# Editing a minibinder against a Coprobacter NlpE-like protein

The target was an NlpE-like protein from Coprobacter.

Target sequence: MILGFSLDACKHTKQKSPVVQESSVSEDSVKYIYEGILPAADAAGIRYTLTISAPQNSGDGTFVLQQAYLGTGEKDTIFTTTGRRYTHRGDANDINATVWQLKSDNGNEIFNFLYENDSTLILLNENFEKSDSELNYSLRLVK

Starting binder: MSPIEEAFEEMVEILQERYGGTGTAMSDNEYVQLARIFFAKYGLDAVRAMSDEELIEKIEYYRERLKEQFGQQ

In silico complex, binder last:
Amino acid sequence: MILGFSLDACKHTKQKSPVVQESSVSEDSVKYIYEGILPAADAAGIRYTLTISAPQNSGDGTFVLQQAYLGTGEKDTIFTTTGRRYTHRGDANDINATVWQLKSDNGNEIFNFLYENDSTLILLNENFEKSDSELNYSLRLVK
Amino acid sequence: MSPIEEAFEEMVEILQERYGGTGTAMSDNEYVQLARIFFAKYGLDAVRAMSDEELIEKIEYYRERLKEQFGQQ
């Protein structure tokens, strides 16, 4: 009795595969860039450059935040933080406010930005409060 | 992780370890803010070389400056 069983030794080393993704990544990613110079404790200021990438599908977007410490030496020191954006409802004065919470990938930081309008974000503290000071805490949409 | 990111994380840890023994409560976010100032102004090698007394004095100075900017208690 002879059984005709073939074991297919599939050897796929380098094969042009069709894209299995439904093109959800590149078409769904919209980038928004916000920029502003905010106060620093012992520098001329901190230039924030915030890039938000928001996928079309459910879930949160991602962020890249660059903070350039201006006037600290011959070269400005630039810190880069990456993570995820979440939407929080309410600030300290308005329960209907939209706040973007940016949570760093390493879990060490949360940045709270009031979404004031399409072109303006305002930095909030850990209690969702605006600064008391007369100084600028706003980022403006660049493109 | 890049070498710069590793050096910055070490700065955060140095501040947490050497200031944390003072009994003053600070959040992780505050330590990261201070670490950025120290990294940008002094660099990791200079901070490693500071005495605990000098480091604590500078941390207290910048903590007060940061509080004044946001008007928090």

All structures and binding outcomes here are computer predictions, not measurements.

## Round 1: R65→Y and F70→I

Both edits fell in the binder's helix 4, where R65 rested against the target's A41 and F70 against its L123, L124, N125 and Y137. Predicted binding was weaker, so the starting binder remained the working design. The variant could not be placed reliably on the target, and neither edit could be blamed alone.

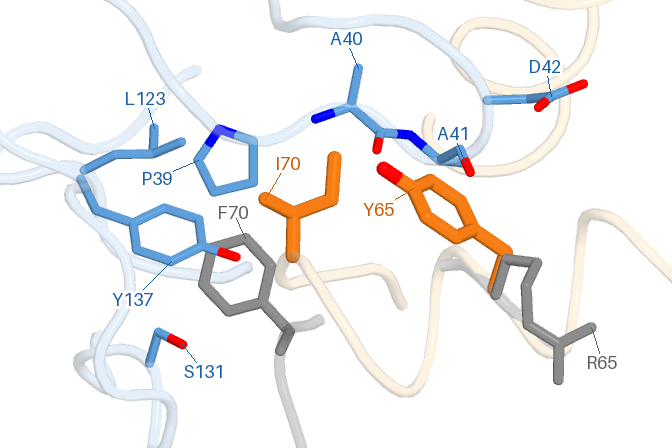
F70→I and R65→Y overlaid on the earlier pose, with old side chains in gray, new ones in orange and target residues, including A41, L123 and Y137, in blue. Dashes in these pictures mark polar contacts in a single prediction; some don't hold up in repeat predictions, and the text doesn't count them.

## Round 2: Q72→R

Q72, in the binder's tail, only grazed the target's N125 and E129. Predicted binding was essentially unchanged, and the edit was dropped. Arginine grazed the same residues, apparently too loosely for its charge to matter.

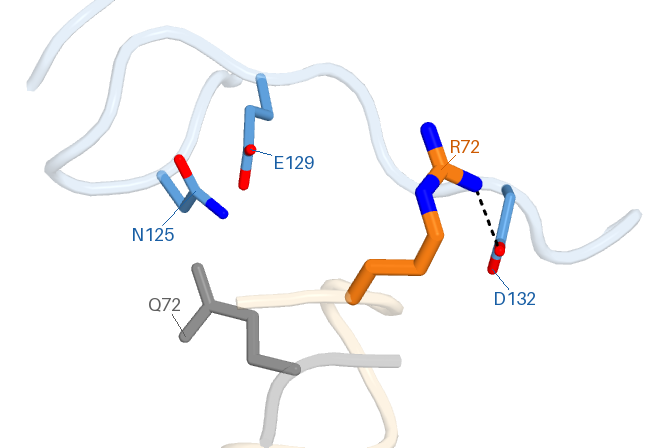
Q72→R beside target N125, E129 and D132.

## Round 3: Q69→L

In helix 4, Q69 lay against target A40 and hydrogen-bonded to its backbone. The edit brought a predicted gain and entered the working design.

Leucine gave up that bond but touched target P39, A40 and A41, while the backbone bonds to target S131 and Y137 persisted. Proline and alanine offer a nonpolar surface, and covering it probably outweighed the lost polar contact.

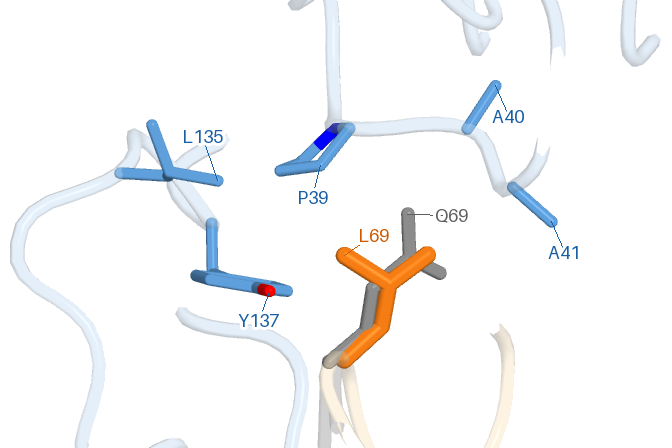
Q69→L near target P39, A40 and A41, with the old binder overlaid on the new pose.

## Round 4: R36→W and Y62→L

R36, in helix 2, leaned on target Y69 and F79 and formed a salt bridge with target E109. Y62, in helix 4, hydrogen-bonded to target D42. The result was a large predicted loss, with no dependable bound structure. Both edits removed a partner for an acidic side chain, so either could have been responsible.

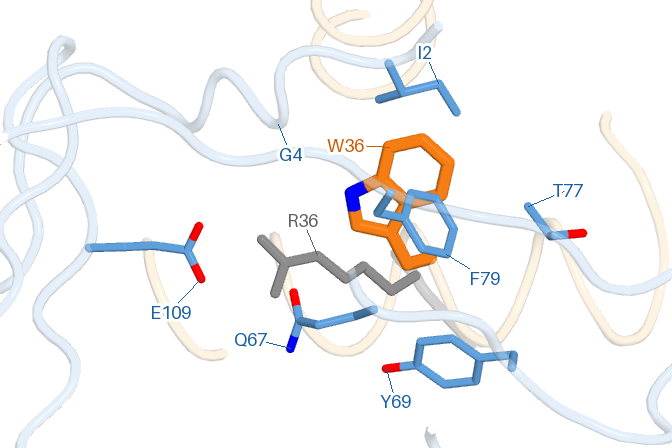
R36→W overlaid on the earlier pose, near target Y69, F79 and E109.

## Round 5: M26→E and R65→L

The binder's loop residue M26 had no lasting target contact, while R65 touched target A41 and now bonded to its backbone. This variant was a far poorer predicted binder, and its position was uncertain. Leucine's side chain cannot donate that hydrogen bond, though the new charge at 26 might also have disturbed the binder.

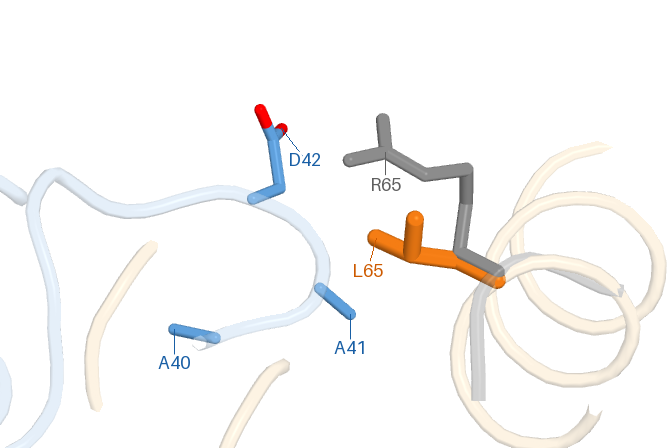
R65→L overlaid on the earlier pose, beside target A40, A41 and D42.

## Round 6: I4→V, E5→Q, F8→Y and E9→D

Along helix 1, I4 brushed target M1, E5 touched target I2, F8 met target F79, and E9 had no consistent partner. Predicted binding was much weaker. No trustworthy placement emerged to explain why these chemically modest edits together cost so much.

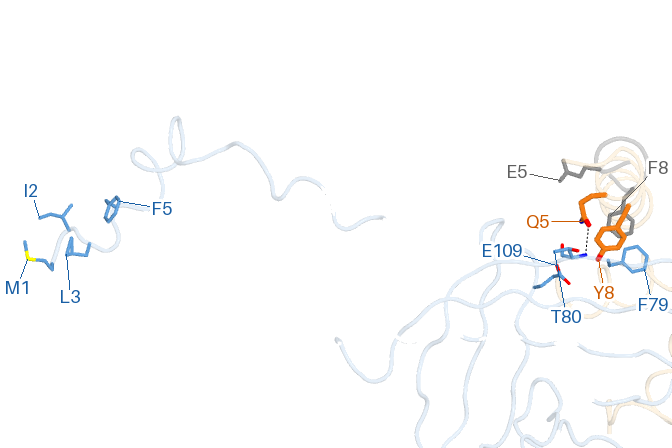
F8→Y and E5→Q near target I2 and F79.

## Round 7: D28→I and Q72→R

Neither D28, in helix 2, nor Q72 held a stable contact with the target. The pair produced a large predicted gain, and both were carried forward.

The binder shifted on the target. I28 settled against target N108, while R72 reached target E129 and D132 and bonded to the backbone of target K130. Arginine suits such acidic surroundings, yet it had made no difference in round 2. That hints at a role for I28 or the combination, but D28→I was never tried alone.

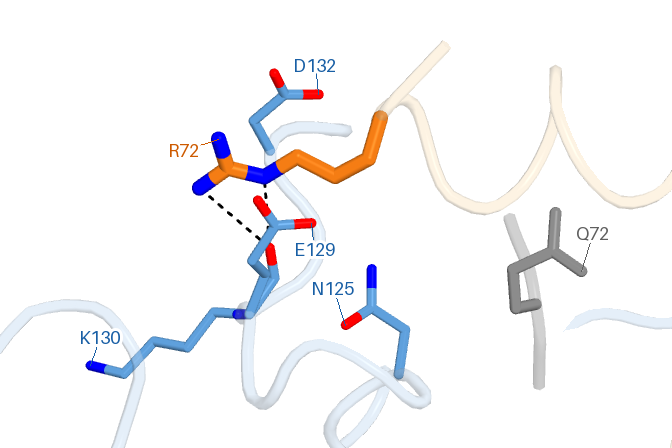
Q72→R near target E129, K130 and D132, with the old binder overlaid on the new pose.

## Round 8: R36→W

R36 now hydrogen-bonded to target Q67 and T81, besides touching target Y69 and F79 and pairing with E109. Predicted binding became far weaker, and the variant had no convincing placement. This time the loss belonged to tryptophan alone, probably because its bulky, neutral rings could not replace a flexible, charged chain.

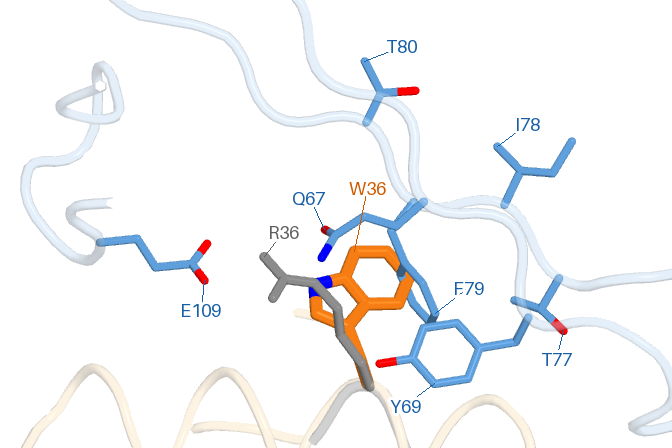
R36→W overlaid on the earlier pose, among target Q67, Y69, F79 and E109.

## Round 9: A40→I

The binder's A40, in helix 2, sat against target Y69, T72, T77 and F79. There was no clear predicted gain or loss, so alanine stayed. Isoleucine met the same residues while nearby contacts rearranged, suggesting room for extra bulk but little reward for it.

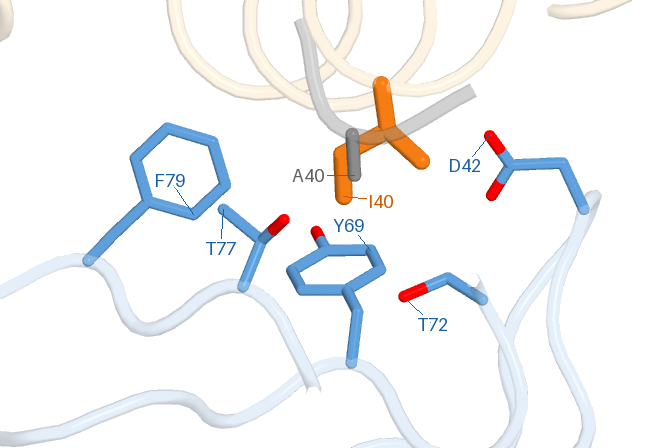
Binder A40→I beside target Y69, T72, T77 and F79.

## Round 10: L69→Y

The binder's L69 nestled among target P39, A40, A41 and L135. Tyrosine made a much poorer predicted binder. It still touched target A40 and A41 but lost P39 and L135. Its long, flat side chain probably fitted this nonpolar patch less well than branched leucine.

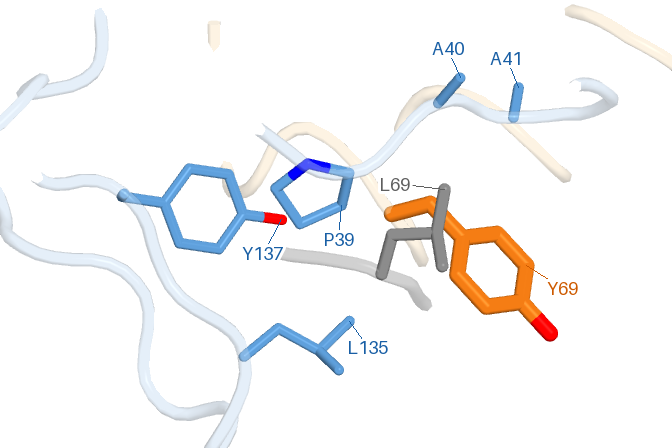
Binder L69→Y among target P39, A40, A41 and L135.

## Round 11: F8→L, V32→A, Y62→F and F70→Y

F8 touched target F79, V32 in helix 2 touched target E109, and Y62 bonded to target D42. F70 lay against target L124, N125, K130, S131 and Y137. Together the edits gave a predicted loss.

L8 and A32 kept their partners, but F62 lacked the hydroxyl needed for the hydrogen bond, and Y70 rested instead on target L123 and Y137. The missing bond was a plausible cause, although no edit was isolated.

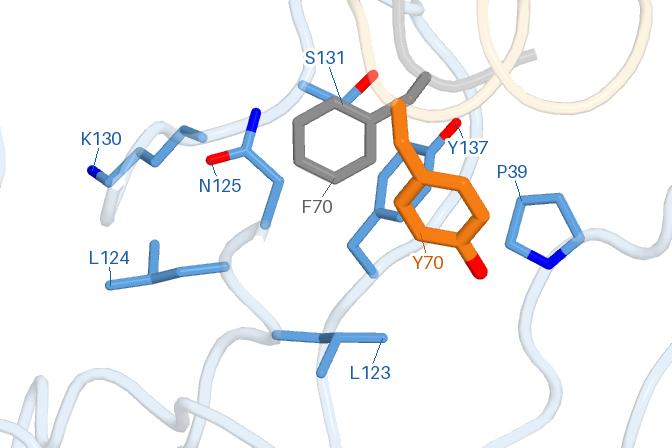
F70→Y near target L123, N125 and Y137.

## Round 12: F8→L, Q33→W, F39→L and R72→K

F8 and helix 2's F39 both leaned on target F79. Q33, also in helix 2, skimmed target Y69, and R72 engaged target E129, K130 and D132. The variant was a better predicted binder and became the working design.

Both leucines kept contact with target F79, binder I4 reached target T77 and F79, and W33 met target F111. K72 merely brushed target N125. Added nonpolar contact may have outweighed the lost tail contacts, but the credit belongs to the set.

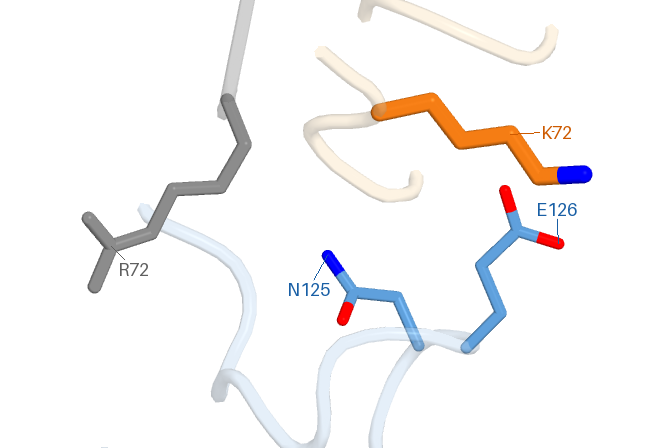
R72→K near target N125 and E126, with the old binder overlaid on the new pose.

## Round 13: N29→Q and R36→K

N29, in helix 2, touched target E109, the salt-bridge partner of R36. Predicted binding held about level, and neither edit was kept. Q29 added a bond to the backbone of target I110. K36 preserved the salt bridge and the contacts with target Y69 and F79, suggesting that either long, positive side chain could serve.

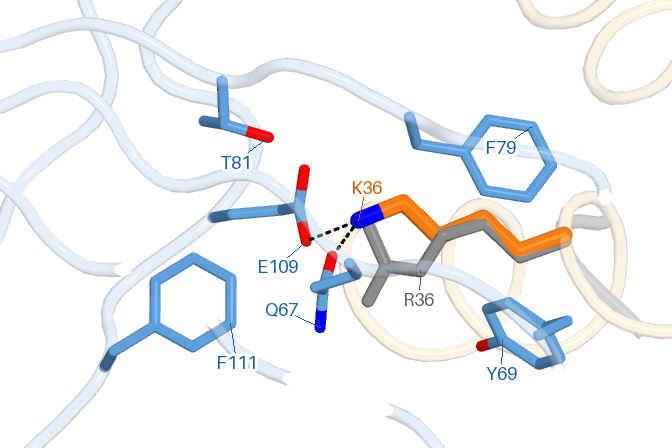
R36→K among target Q67, Y69, F79 and E109.

## Round 14: N29→Q and D45→E

N29 rested against target E109, while D45, in helix 3, had no regular target contact. This was an equivalent predicted binder, so the working design stood. E45 stayed out of the interface, and Q29 again bonded to the backbone of target I110. A new hydrogen bond may only repay the cost of displacing water.

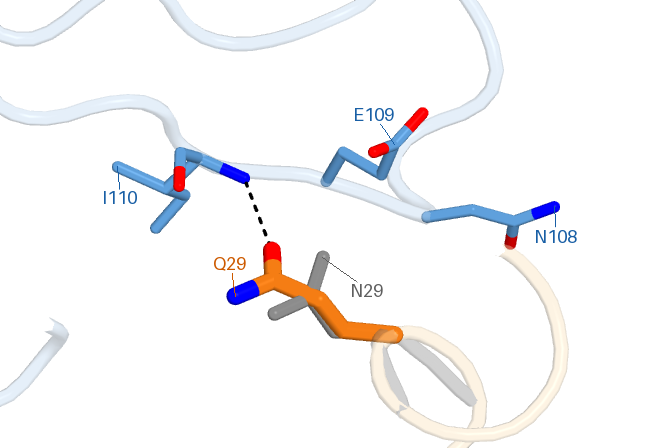
N29→Q beside target N108, E109 and I110.

## Round 15: L69→Q

Binder L69 covered target P39, A40 and A41. Restoring glutamine made predicted binding weaker. Q69 only skimmed target Y137, and binder L66 and F70 lost their respective contacts with target A41 and L123. As in round 3, this patch seemed to prefer leucine's nonpolar shape.

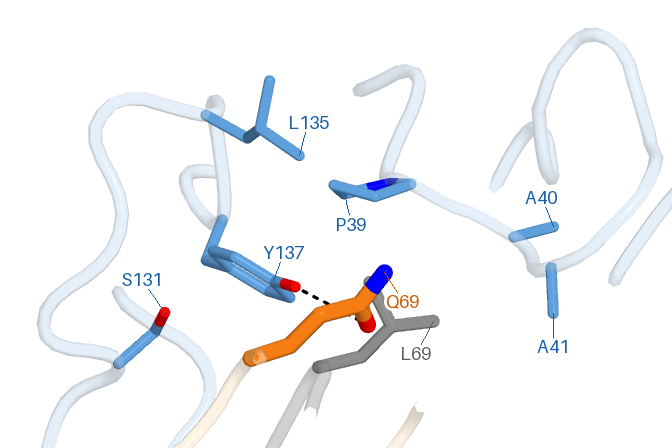
L69→Q near target P39, A40, A41 and Y137.

## Round 16: Y62→H

Y62 both touched and hydrogen-bonded to target D42. The edit led to a predicted loss. Histidine kept the contact without the bond, probably because it is shorter. The neighboring binder residue Y61 bonded to D42 instead, which apparently did not compensate.

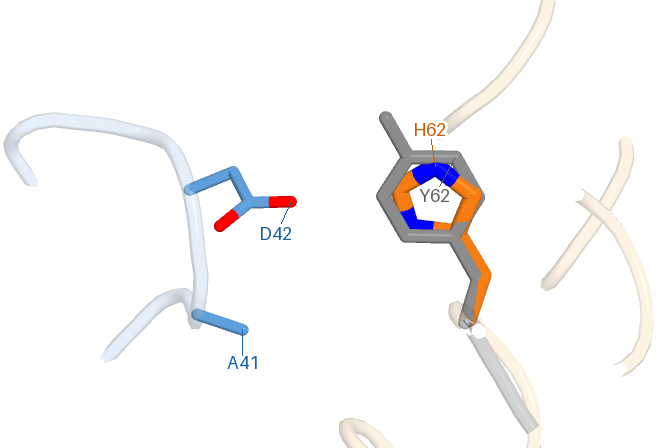
Y62→H beside target A41 and D42.

## Round 17: R36→I

R36 lay across target Y69 and F79 and paired with target E109. Isoleucine caused a large predicted loss and left the binder's placement unresolved. Like tryptophan, it is uncharged, so the shared problem was more likely the missing salt bridge than size alone.

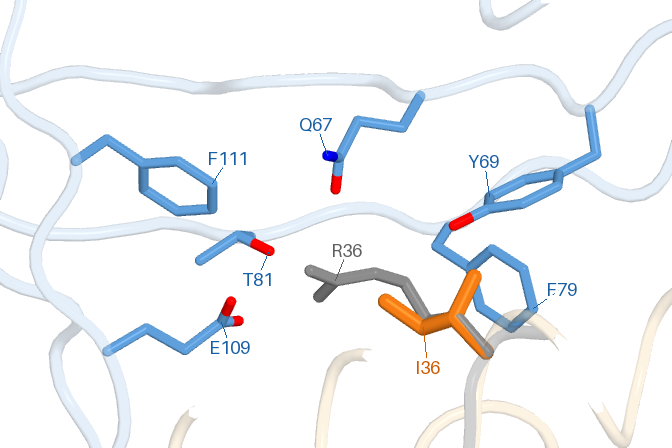
R36→I overlaid on the earlier pose, near target Y69, F79 and E109.

## Round 18: R36→I and F70→I

R36 held its salt bridge to target E109, and F70 rested on target L123 and Y137. Predicted binding was far weaker, again without a reliable complex. Because R36→I was so costly alone, this revealed little about position 70.

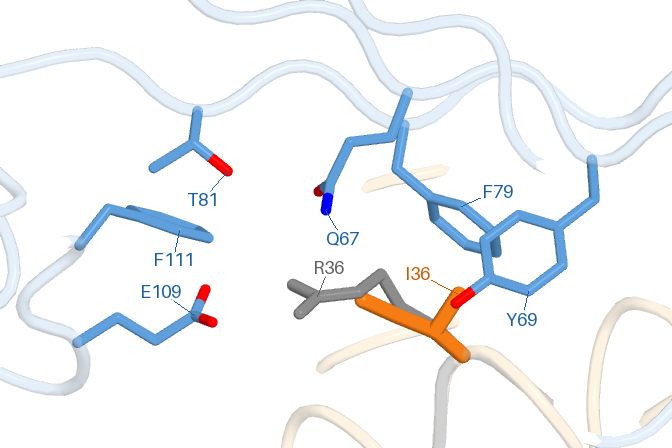
R36→I overlaid on the earlier pose, with target Q67, Y69, F79 and E109.

## Round 19: E6→K, E9→D, N29→Q and W33→Q

E6 and E9, in helix 1, had no persistent target partners. N29 touched target E109, and W33 touched target F111. Predicted binding was about the same, and the edits were set aside.

K6 and D9 stayed uninvolved, Q29 bonded to the backbone of target I110, and Q33 only grazed target Y69. Tryptophan thus looked dispensable, at least alongside these edits.

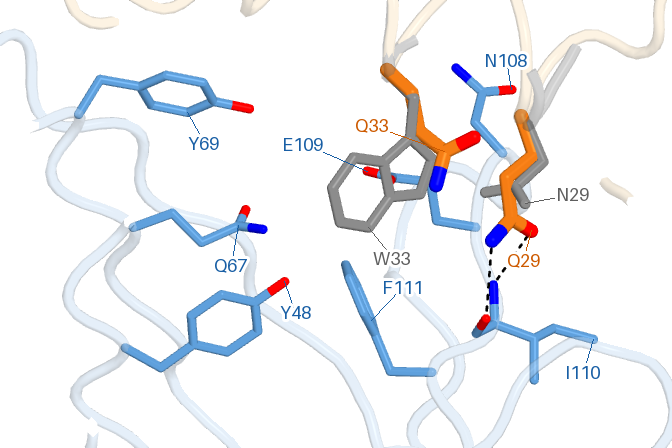
N29→Q and W33→Q near target Y69, E109, I110 and F111.

## The final design

The best predicted binder was the working design from round 12, a large predicted gain over the start. It carried F8→L, D28→I, Q33→W, F39→L, Q69→L and Q72→K.

Final sequence: MSPIEEALEEMVEILQERYGGTGTAMSINEYVWLARIFLAKYGLDAVRAMSDEELIEKIEYYRERLKELFGKQ

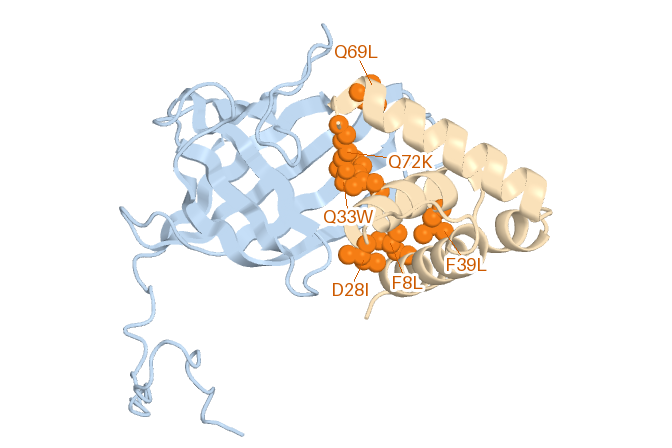
The final complex, with the target in pale blue, the binder in pale orange and side chains that differ from the start as orange spheres.

## What this target wants

On helix 2, the predictions favor a long, positive side chain at binder position 36, lying across target Y69 and F79 and pairing with target E109. Arginine served, as did lysine alongside N29→Q. Tryptophan and isoleucine are the choices to avoid.

On helix 4, they favor leucine at 69 against target P39, A40 and A41, over either glutamine or tyrosine. At 62 they favor tyrosine, whose hydroxyl can reach target D42. Keeping binder R65 and F70 looks prudent, although both were only changed together with other residues.

More tentatively, they favor nonpolar side chains at binder positions 4, 8 and 39 around target F79, and isoleucine at 28 against target N108. The combined helix 1 edits of round 6 are best avoided. Extra bulk at binder position 40 and an added hydrogen bond from position 29 came with no predicted gain.